# Tuning a minibinder against enamine/imine deaminase

The target is an enamine/imine deaminase from the Terrabacteria group: MTIIKTLKAPKAIGPYSQGILVKDTLYVSGQLPVELETGVKIDDVYAATLKSLAYILEIVKAAGMVKENICKCTVYLKDLGDFATMNKAYSHFFGDHKPARAAFEVSKLPKDVVVEIDCIAVK

The starting design is an 81-residue minibinder: GSEESRERILARMAELAERFRRAEKEGDEEEWERAREELLKLAEEYGREFPDDTELEEALIKLFVLARSILRRIRRRRRSR

Here is the predicted structure of the unmutated complex.
Amino acid sequence: MTIIKTLKAPKAIGPYSQGILVKDTLYVSGQLPVELETGVKIDDVYAATLKSLAYILEIVKAAGMVKENICKCTVYLKDLGDFATMNKAYSHFFGDHKPARAAFEVSKLPKDVVVEIDCIAVK
Amino acid sequence: GSEESRERILARMAELAERFRRAEKEGDEEEWERAREELLKLAEEYGREFPDDTELEEALIKLFVLARSILRRIRRRRRSR
Repeated sequence: MTIIKTLKAPKAIGPYSQGILVKDTLYVSGQLPVELETGVKIDDVYAATLKSLAYILEIVKAAGMVKENICKCTVYLKDLGDFATMNKAYSHFFGDHKPARAAFEVSKLPKDVVVEIDCIAVK
Repeated sequence: GSEESRERILARMAELAERFRRAEKEGDEEEWERAREELLKLAEEYGREFPDDTELEEALIKLFVLARSILRRIRRRRRSR
């Protein structure tokens, strides 16, 4: 099992890794939509969704994979009323690629962010 | 071809940034909303043409962040009146 790290996504500040590669399967920790340099959260749902997915992709690339290797995403929303806007950004990011997905509202997210996204990628 | 399309998208982003700043100066939330709808259309167009252009993606994110901060300032000033 291989720990995957990159400086192009937020550091893991706690008892977790950005990504864990087990054979050909990569498990990517939930990515918060925060600015890399300042840690300031992005409150716009469209931009926040793109940012979380961009960080996921950096971790995926650090494992030697590409966007099309992402097979499952889980989307955690602060407010399910933001689903349509999240979905537009998600569609923008993936284009013709359509990972398996769950999306739902949670009672609270770290740093009170509007969205968090994790994924599984397979080579 | 695609370099012309990329330059067109960048020019539209610059125009939108000016629209957001003008909306802030005038306290015009309706103009802010119109500019945001155009930004969403631009984002959809960009996603289809340049799905792997990380510099353009980052520029787009920054523009959404700018727009959000402007809306907060418009709304704060309106509540102060």

The site is mostly helical. The target's Tyr46, Ala47 and Leu50 offer a largely nonpolar patch, next to a loop carrying Ile42 and the acidic pair Asp43 and Asp44. The binder's third helix lays Ile61 and Phe64 on the patch and sets Val65, Arg68 and Arg72 against the loop, while its Glu58 pairs with target Lys51. From the binder's second helix, Arg36 reaches target Asp44, Leu40 and Ala43 rest on target Tyr46, and other contacts extend to target His92 and Lys67.

All structures and outcomes here are computed predictions, not laboratory measurements. Each trial makes one swap in the parent, meaning the best binder design so far, and is judged against it.

## The acidic loop and the flanks of the site

Would you call p.Val65Phe a gain, a loss or neutral for binding? It is a predicted loss. In the parent, Val65 on the third helix rests against target Ile42, a pairing of compact hydrocarbon side chains. With phenylalanine there, the binder cannot be placed reliably on the target. The ring may be too bulky for the space beside the loop, and valine stays.

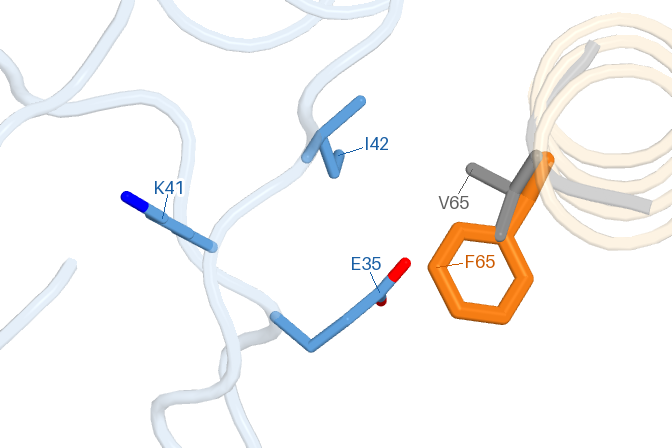
The p.Val65Phe variant is laid onto the parent's pose, with the old side chain in gray, the new one in orange, and target Glu35, Lys41 and Ile42 in blue. In every panel, a dashed line is a polar contact in that particular model; some don't hold up in repeat predictions, and the text doesn't count them.

Which is expected to bind more tightly, the p.Glu44Leu variant or the parent? The parent is. Binder Glu44, on the second helix, only grazes target Tyr46 and Lys88, and the leucine variant yields no trustworthy bound structure. Perhaps this marginal position suits an acidic, water-loving side chain better than a greasy one, but such faint contacts cannot settle the matter.

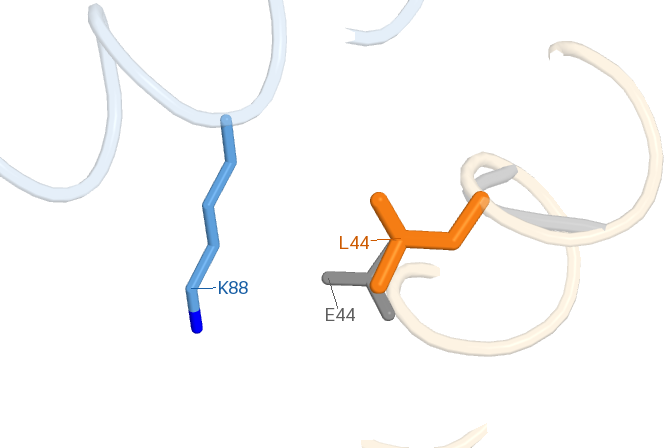
The p.Glu44Leu variant is overlaid on the parent's pose near target Lys88.

Should p.Arg68Lys be avoided? No, it boosts predicted binding. Arginine and lysine both lie against target Asp44 from this spot on the third helix, so a positive charge remains beside the acidic loop. Elsewhere, binder Leu60 gains a contact with target Leu50. Lysine's smaller tip may let the helix settle more comfortably. The Lys68 design becomes the parent.

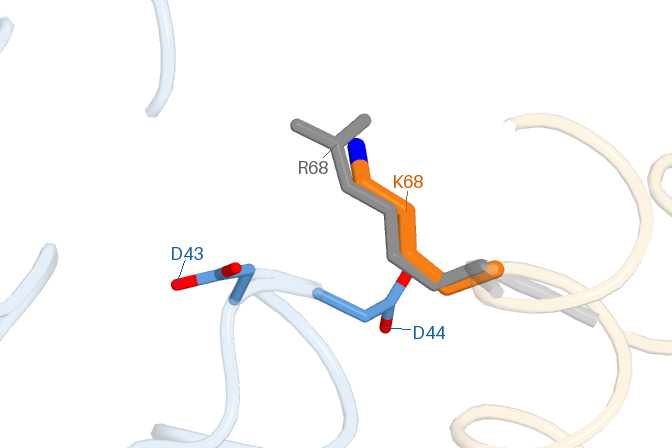
The p.Arg68Lys swap is shown with target Asp43 and Asp44.

Does the p.Lys25Glu variant bind less well than this parent? No, it is predicted to bind about as well. Position 25 lies on the binder's first helix, and neither side chain keeps a lasting contact with the target, which probably explains why reversing the charge matters so little. Binder Ile61 picks up a contact with target Ala47 to no clear benefit, and the swap is not kept.

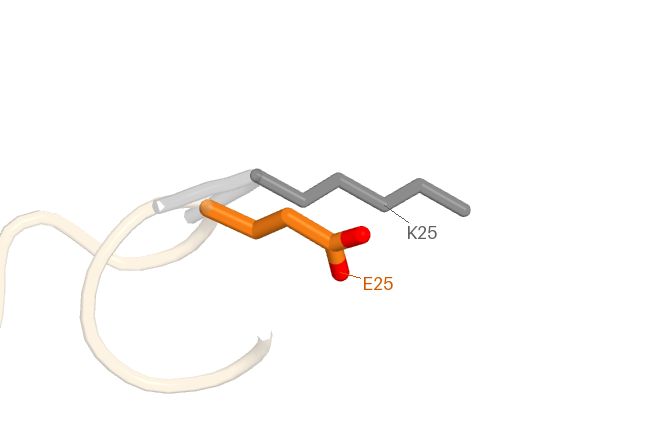
The p.Lys25Glu swap is shown with no target residue close enough to draw.

Which way does predicted affinity move with p.Glu58Asp? Downward. Binder Glu58 forms a salt bridge with target Lys51, whereas aspartate scarcely reaches that lysine. Binder Val65 also loses its contact with target Ile42. Aspartate has the same charge but is one methylene group shorter, so reach appears to matter as well as charge. Glutamate stays.

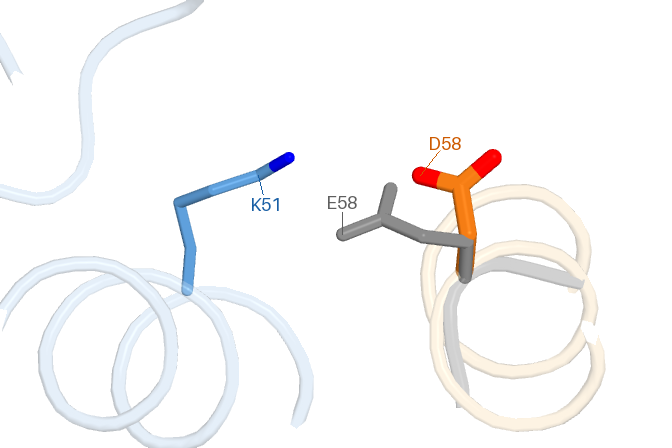
The p.Glu58Asp swap appears beside target Lys51.

Is p.Val65Ala an upgrade over the parent? No, it is a large downgrade in predicted binding. Alanine lacks the branching methyl groups with which binder Val65 meets target Ile42, and the variant finds no dependable position on the target. Since the bigger phenylalanine also fares worse than valine, this spot seems to call for a nonpolar side chain of intermediate size.

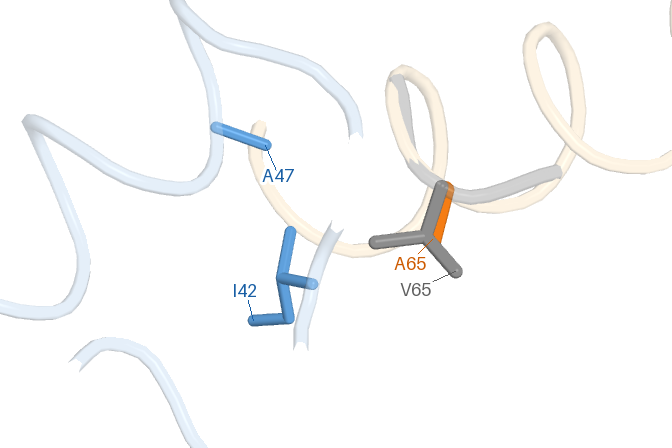
The p.Val65Ala variant is superimposed on the parent's pose, with target Ile42 and Ala47.

## Around the target's Asp44 and Tyr46

Does p.Phe64Ile count as a gain, a loss or neutral? It is a large loss in modelled binding. Binder Phe64 lies against target Asp44 and Tyr46, and with isoleucine the placement of the binder becomes uncertain. Both residues are hydrophobic, so shape is a likelier cause than polarity. Isoleucine branches right next to the backbone, which may fit poorly where this helix meets the target.

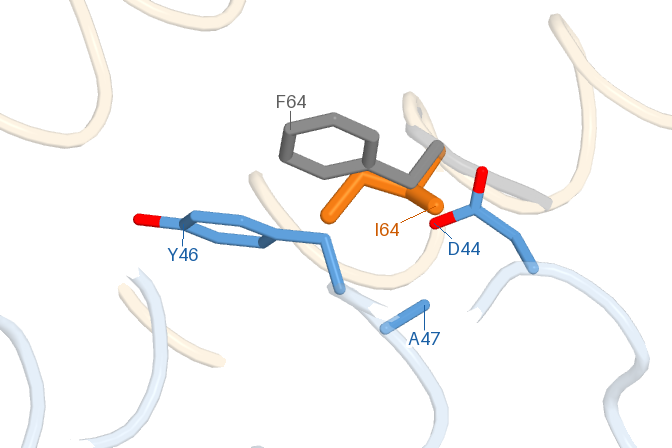
The p.Phe64Ile variant is laid onto the parent's pose beside target Asp44, Tyr46 and Ala47.

Between the p.Glu44Asp variant and the parent, which is predicted to hold the target more tightly? The variant, by a wide margin. In this comparison, neither glutamate nor aspartate at binder position 44 touches the target consistently. Elsewhere, binder Glu57 comes to rest on target Leu50, while binder Ala43 loses its packing against target Tyr46. These shifts do not explain so large a gain. Asp44 joins Lys68 in the new parent.

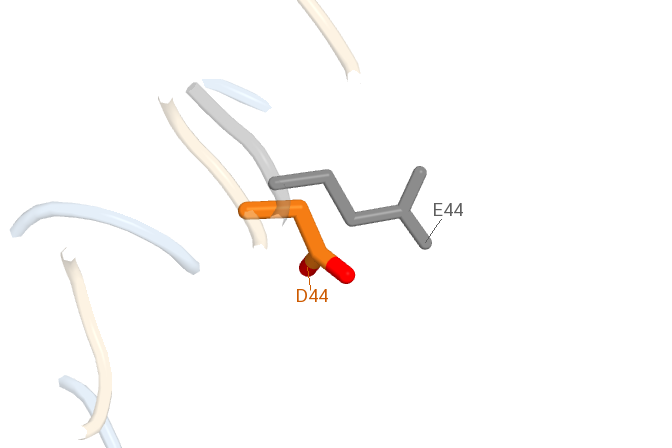
The p.Glu44Asp swap is pictured with no target residue near enough to include.

Is p.Phe64Tyr a swap to avoid? Yes, predicted binding drops steeply. Tyrosine adds only a hydroxyl to the ring that sits against target Asp44 and Tyr46, yet no reliable complex emerges. The hydroxyl might crowd the target, or be buried without a hydrogen-bond partner. Evidently an aromatic ring alone is not enough, and the parent keeps Phe64.

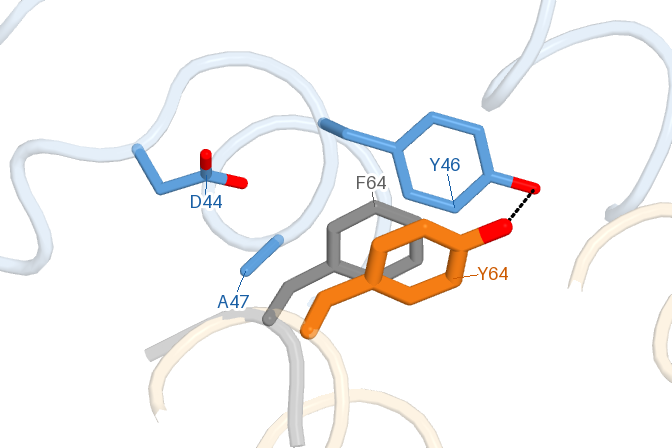
The p.Phe64Tyr swap is drawn with target Asp44, Tyr46 and Ala47.

Is the p.Lys68Phe variant expected to bind less well than the parent? Yes, far less well. Binder Lys68 lies against target Asp44, and phenylalanine touches both that residue and target Asp43. Other contacts disappear, however: binder Glu57 leaves target Leu50, binder Leu60 leaves target Tyr46, and binder Phe64 leaves target Asp44. Unlike lysine or arginine, a neutral ring offers the carboxylates no opposite charge, and its bulk may shift the helix. Lys68 stays.

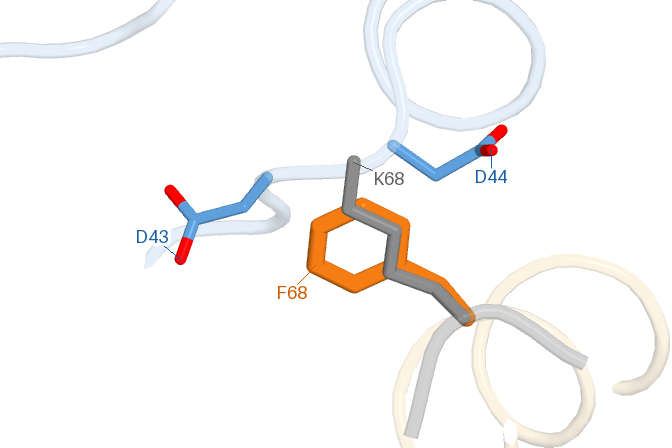
The p.Lys68Phe swap is seen next to target Asp43 and Asp44.

## From the target's His92 across to Ile42

In which direction does p.Pro51Arg send the computed affinity? Sharply upward. Binder Pro51, toward the end of the second helix, makes a backbone hydrogen bond to target Lys67. Arginine instead hydrogen-bonds to the backbone of target His92 and lies along target His92, Phe93 and Gly95. Its long side chain, tipped with hydrogen-bond donors, seems to engage surface that proline cannot reach. Binder Glu57 loses its contact with target Leu50, apparently an affordable cost. Arg51 is carried forward in the new parent.

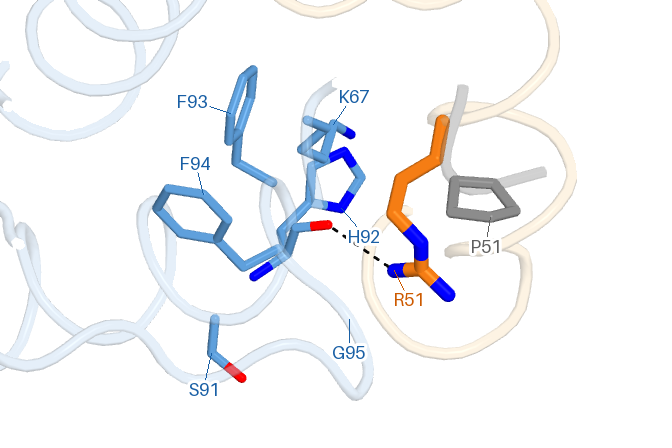
The p.Pro51Arg swap is shown among target Lys67, Ser91, His92, Phe93, Phe94 and Gly95.

Does p.Glu57Ile improve on that parent? No, it is a major step down in predicted binding. Glu57, on the binder's third helix, now hydrogen-bonds to target His92. Isoleucine's side chain cannot do so and keeps no regular contact with the target. The bond from binder Arg51 to the backbone of the same histidine also vanishes, suggesting that the glutamate and arginine support each other.

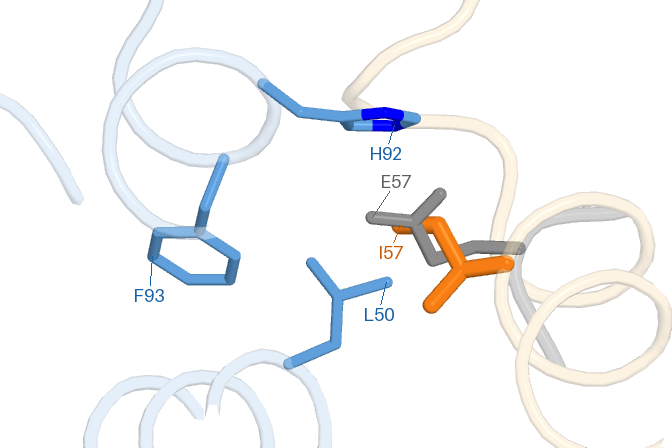
The p.Glu57Ile swap appears with target Leu50, His92 and Phe93.

Made again in the current parent, is p.Val65Ala a gain, a loss or neutral? It is a predicted loss, though less severe than before. Where valine sits against target Ile42, alanine merely brushes target Ile42 and Ala47. Binder Ile61 gains a contact with target Ala47, but binder Phe64 loses its contact with target Asp44. A setback in both backgrounds supports the idea that valine fills a space that alanine leaves open.

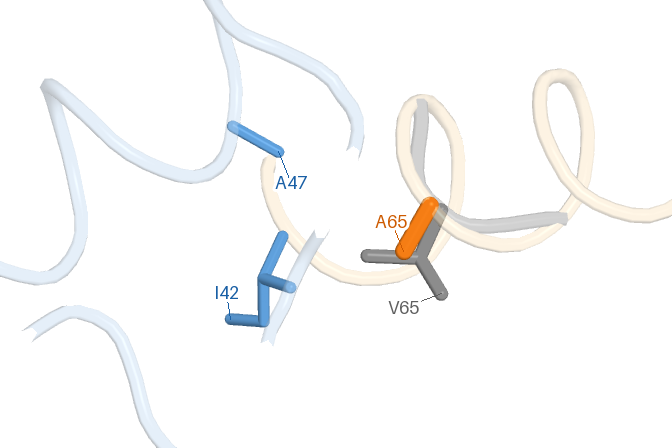
The p.Val65Ala swap is drawn beside target Ile42 and Ala47.

Set the p.Arg51Asp variant beside the parent: which has the tighter modelled binding? The parent does. The swap gives up arginine's hydrogen bond and its packing along target His92, Phe93 and Gly95. Aspartate does form a salt bridge with target Lys67, but it also lies near the negatively charged target Glu68. The new pairing probably cannot make up for the lost contacts and the nearby repulsion, and Arg51 stays.

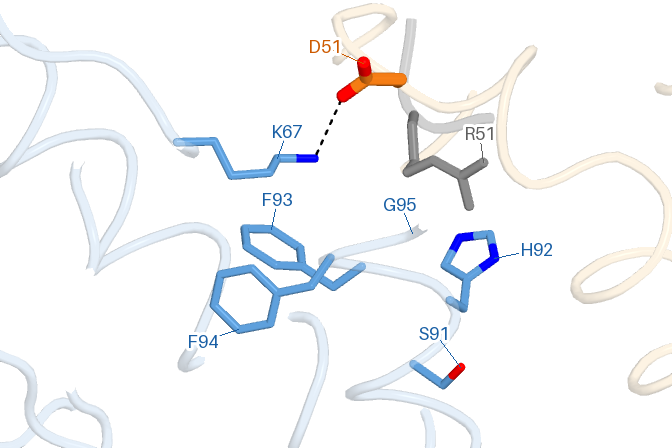
The p.Arg51Asp swap is pictured with target Lys67 and the stretch from Ser91 to Gly95.

## The nonpolar patch and its acidic border

Should a designer steer clear of p.Arg36Glu? Yes, binding is predicted to weaken. Binder Arg36 forms a salt bridge from the second helix to target Asp44, while glutamate makes no persistent contact with the target. The likely cause is that an attraction has been replaced by a like charge. Compare binder position 25, where a similar reversal has no salt bridge to the target to break and makes little difference.

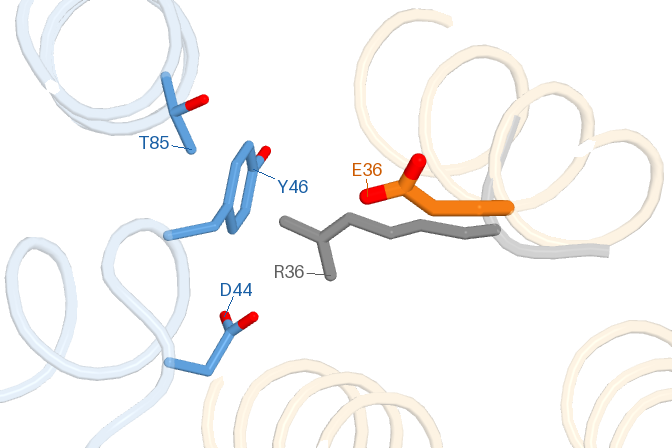
The p.Arg36Glu swap is shown near target Asp44, Tyr46 and Thr85.

Does p.Leu60Ile leave the design binding less well than the parent? Yes, much less well in the prediction. Binder Leu60, on the third helix, only skims target Tyr46, Leu50 and His92, and isoleucine holds no stable contact at all. Such light contacts hardly account for the size of the drop. Moving the branch closer to the backbone may disturb the helix or the binder's own packing.

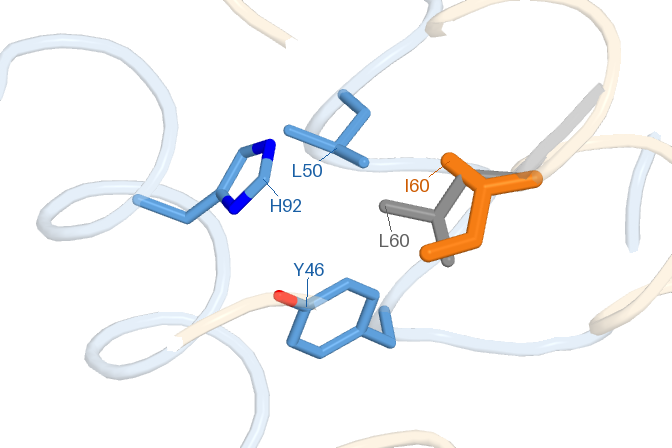
The p.Leu60Ile swap is seen with target Tyr46, Leu50 and His92.

Where does predicted affinity go with p.Phe64Leu? It stays about where it is. Phenylalanine rests on target Asp44 and Tyr46, while leucine keeps the tyrosine contact and trades the aspartate for target Ala47. Taken with the isoleucine and tyrosine results, this suggests that the ring is dispensable, provided the side chain is sizeable, wholly nonpolar and unbranched next to the backbone. With no clear gain, the parent retains Phe64.

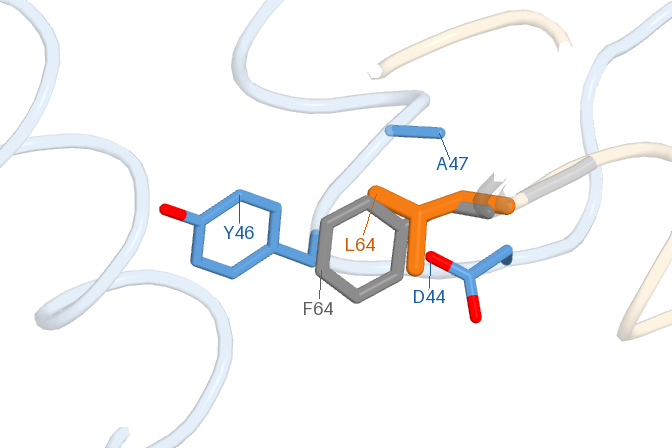
The p.Phe64Leu swap appears alongside target Asp44, Tyr46 and Ala47.

## The whole interface

The best design carries p.Glu44Asp + p.Pro51Arg + p.Arg68Lys. It is predicted to bind far better than the starting design, and its interface is modelled with confidence.

Its sequence is: GSEESRERILARMAELAERFRRAEKEGDEEEWERAREELLKLADEYGREFRDDTELEEALIKLFVLAKSILRRIRRRRRSR

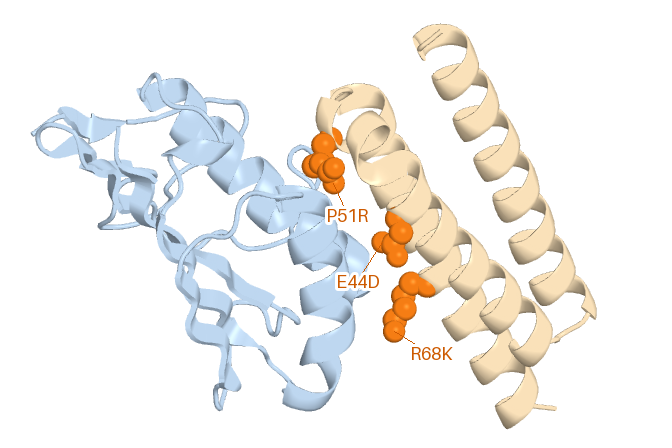
The whole final complex shows the target in pale blue and the binder in pale orange, with the side chains that differ from the start as orange spheres.

Over the target's nonpolar surface, the predictions favor closely fitted hydrophobic side chains. Binder position 64 takes phenylalanine or leucine against target Tyr46, position 65 does best with valine against target Ile42, and position 60 prefers leucine to isoleucine. Binder Leu40 and Ile61 also cover this surface, though no trial tests them.

Around that center, the predictions favor complementary charges with enough reach. Binder Arg36, Lys68 and the untested Arg72 face the target's Asp43 and Asp44, and binder Glu58 pairs with target Lys51. At target His92 they favor hydrogen bonds from binder Arg51 and Glu57, alongside contacts from binder Ala43 and Phe50. Aspartate is also preferred at binder position 44, for reasons the contacts do not reveal.

The predictions argue against alanine or phenylalanine at binder position 65, isoleucine or tyrosine at 64, a shorter acid at 58, negative charge at 36 or 51, and hydrophobic replacements for the charged residues at 44, 57 and 68.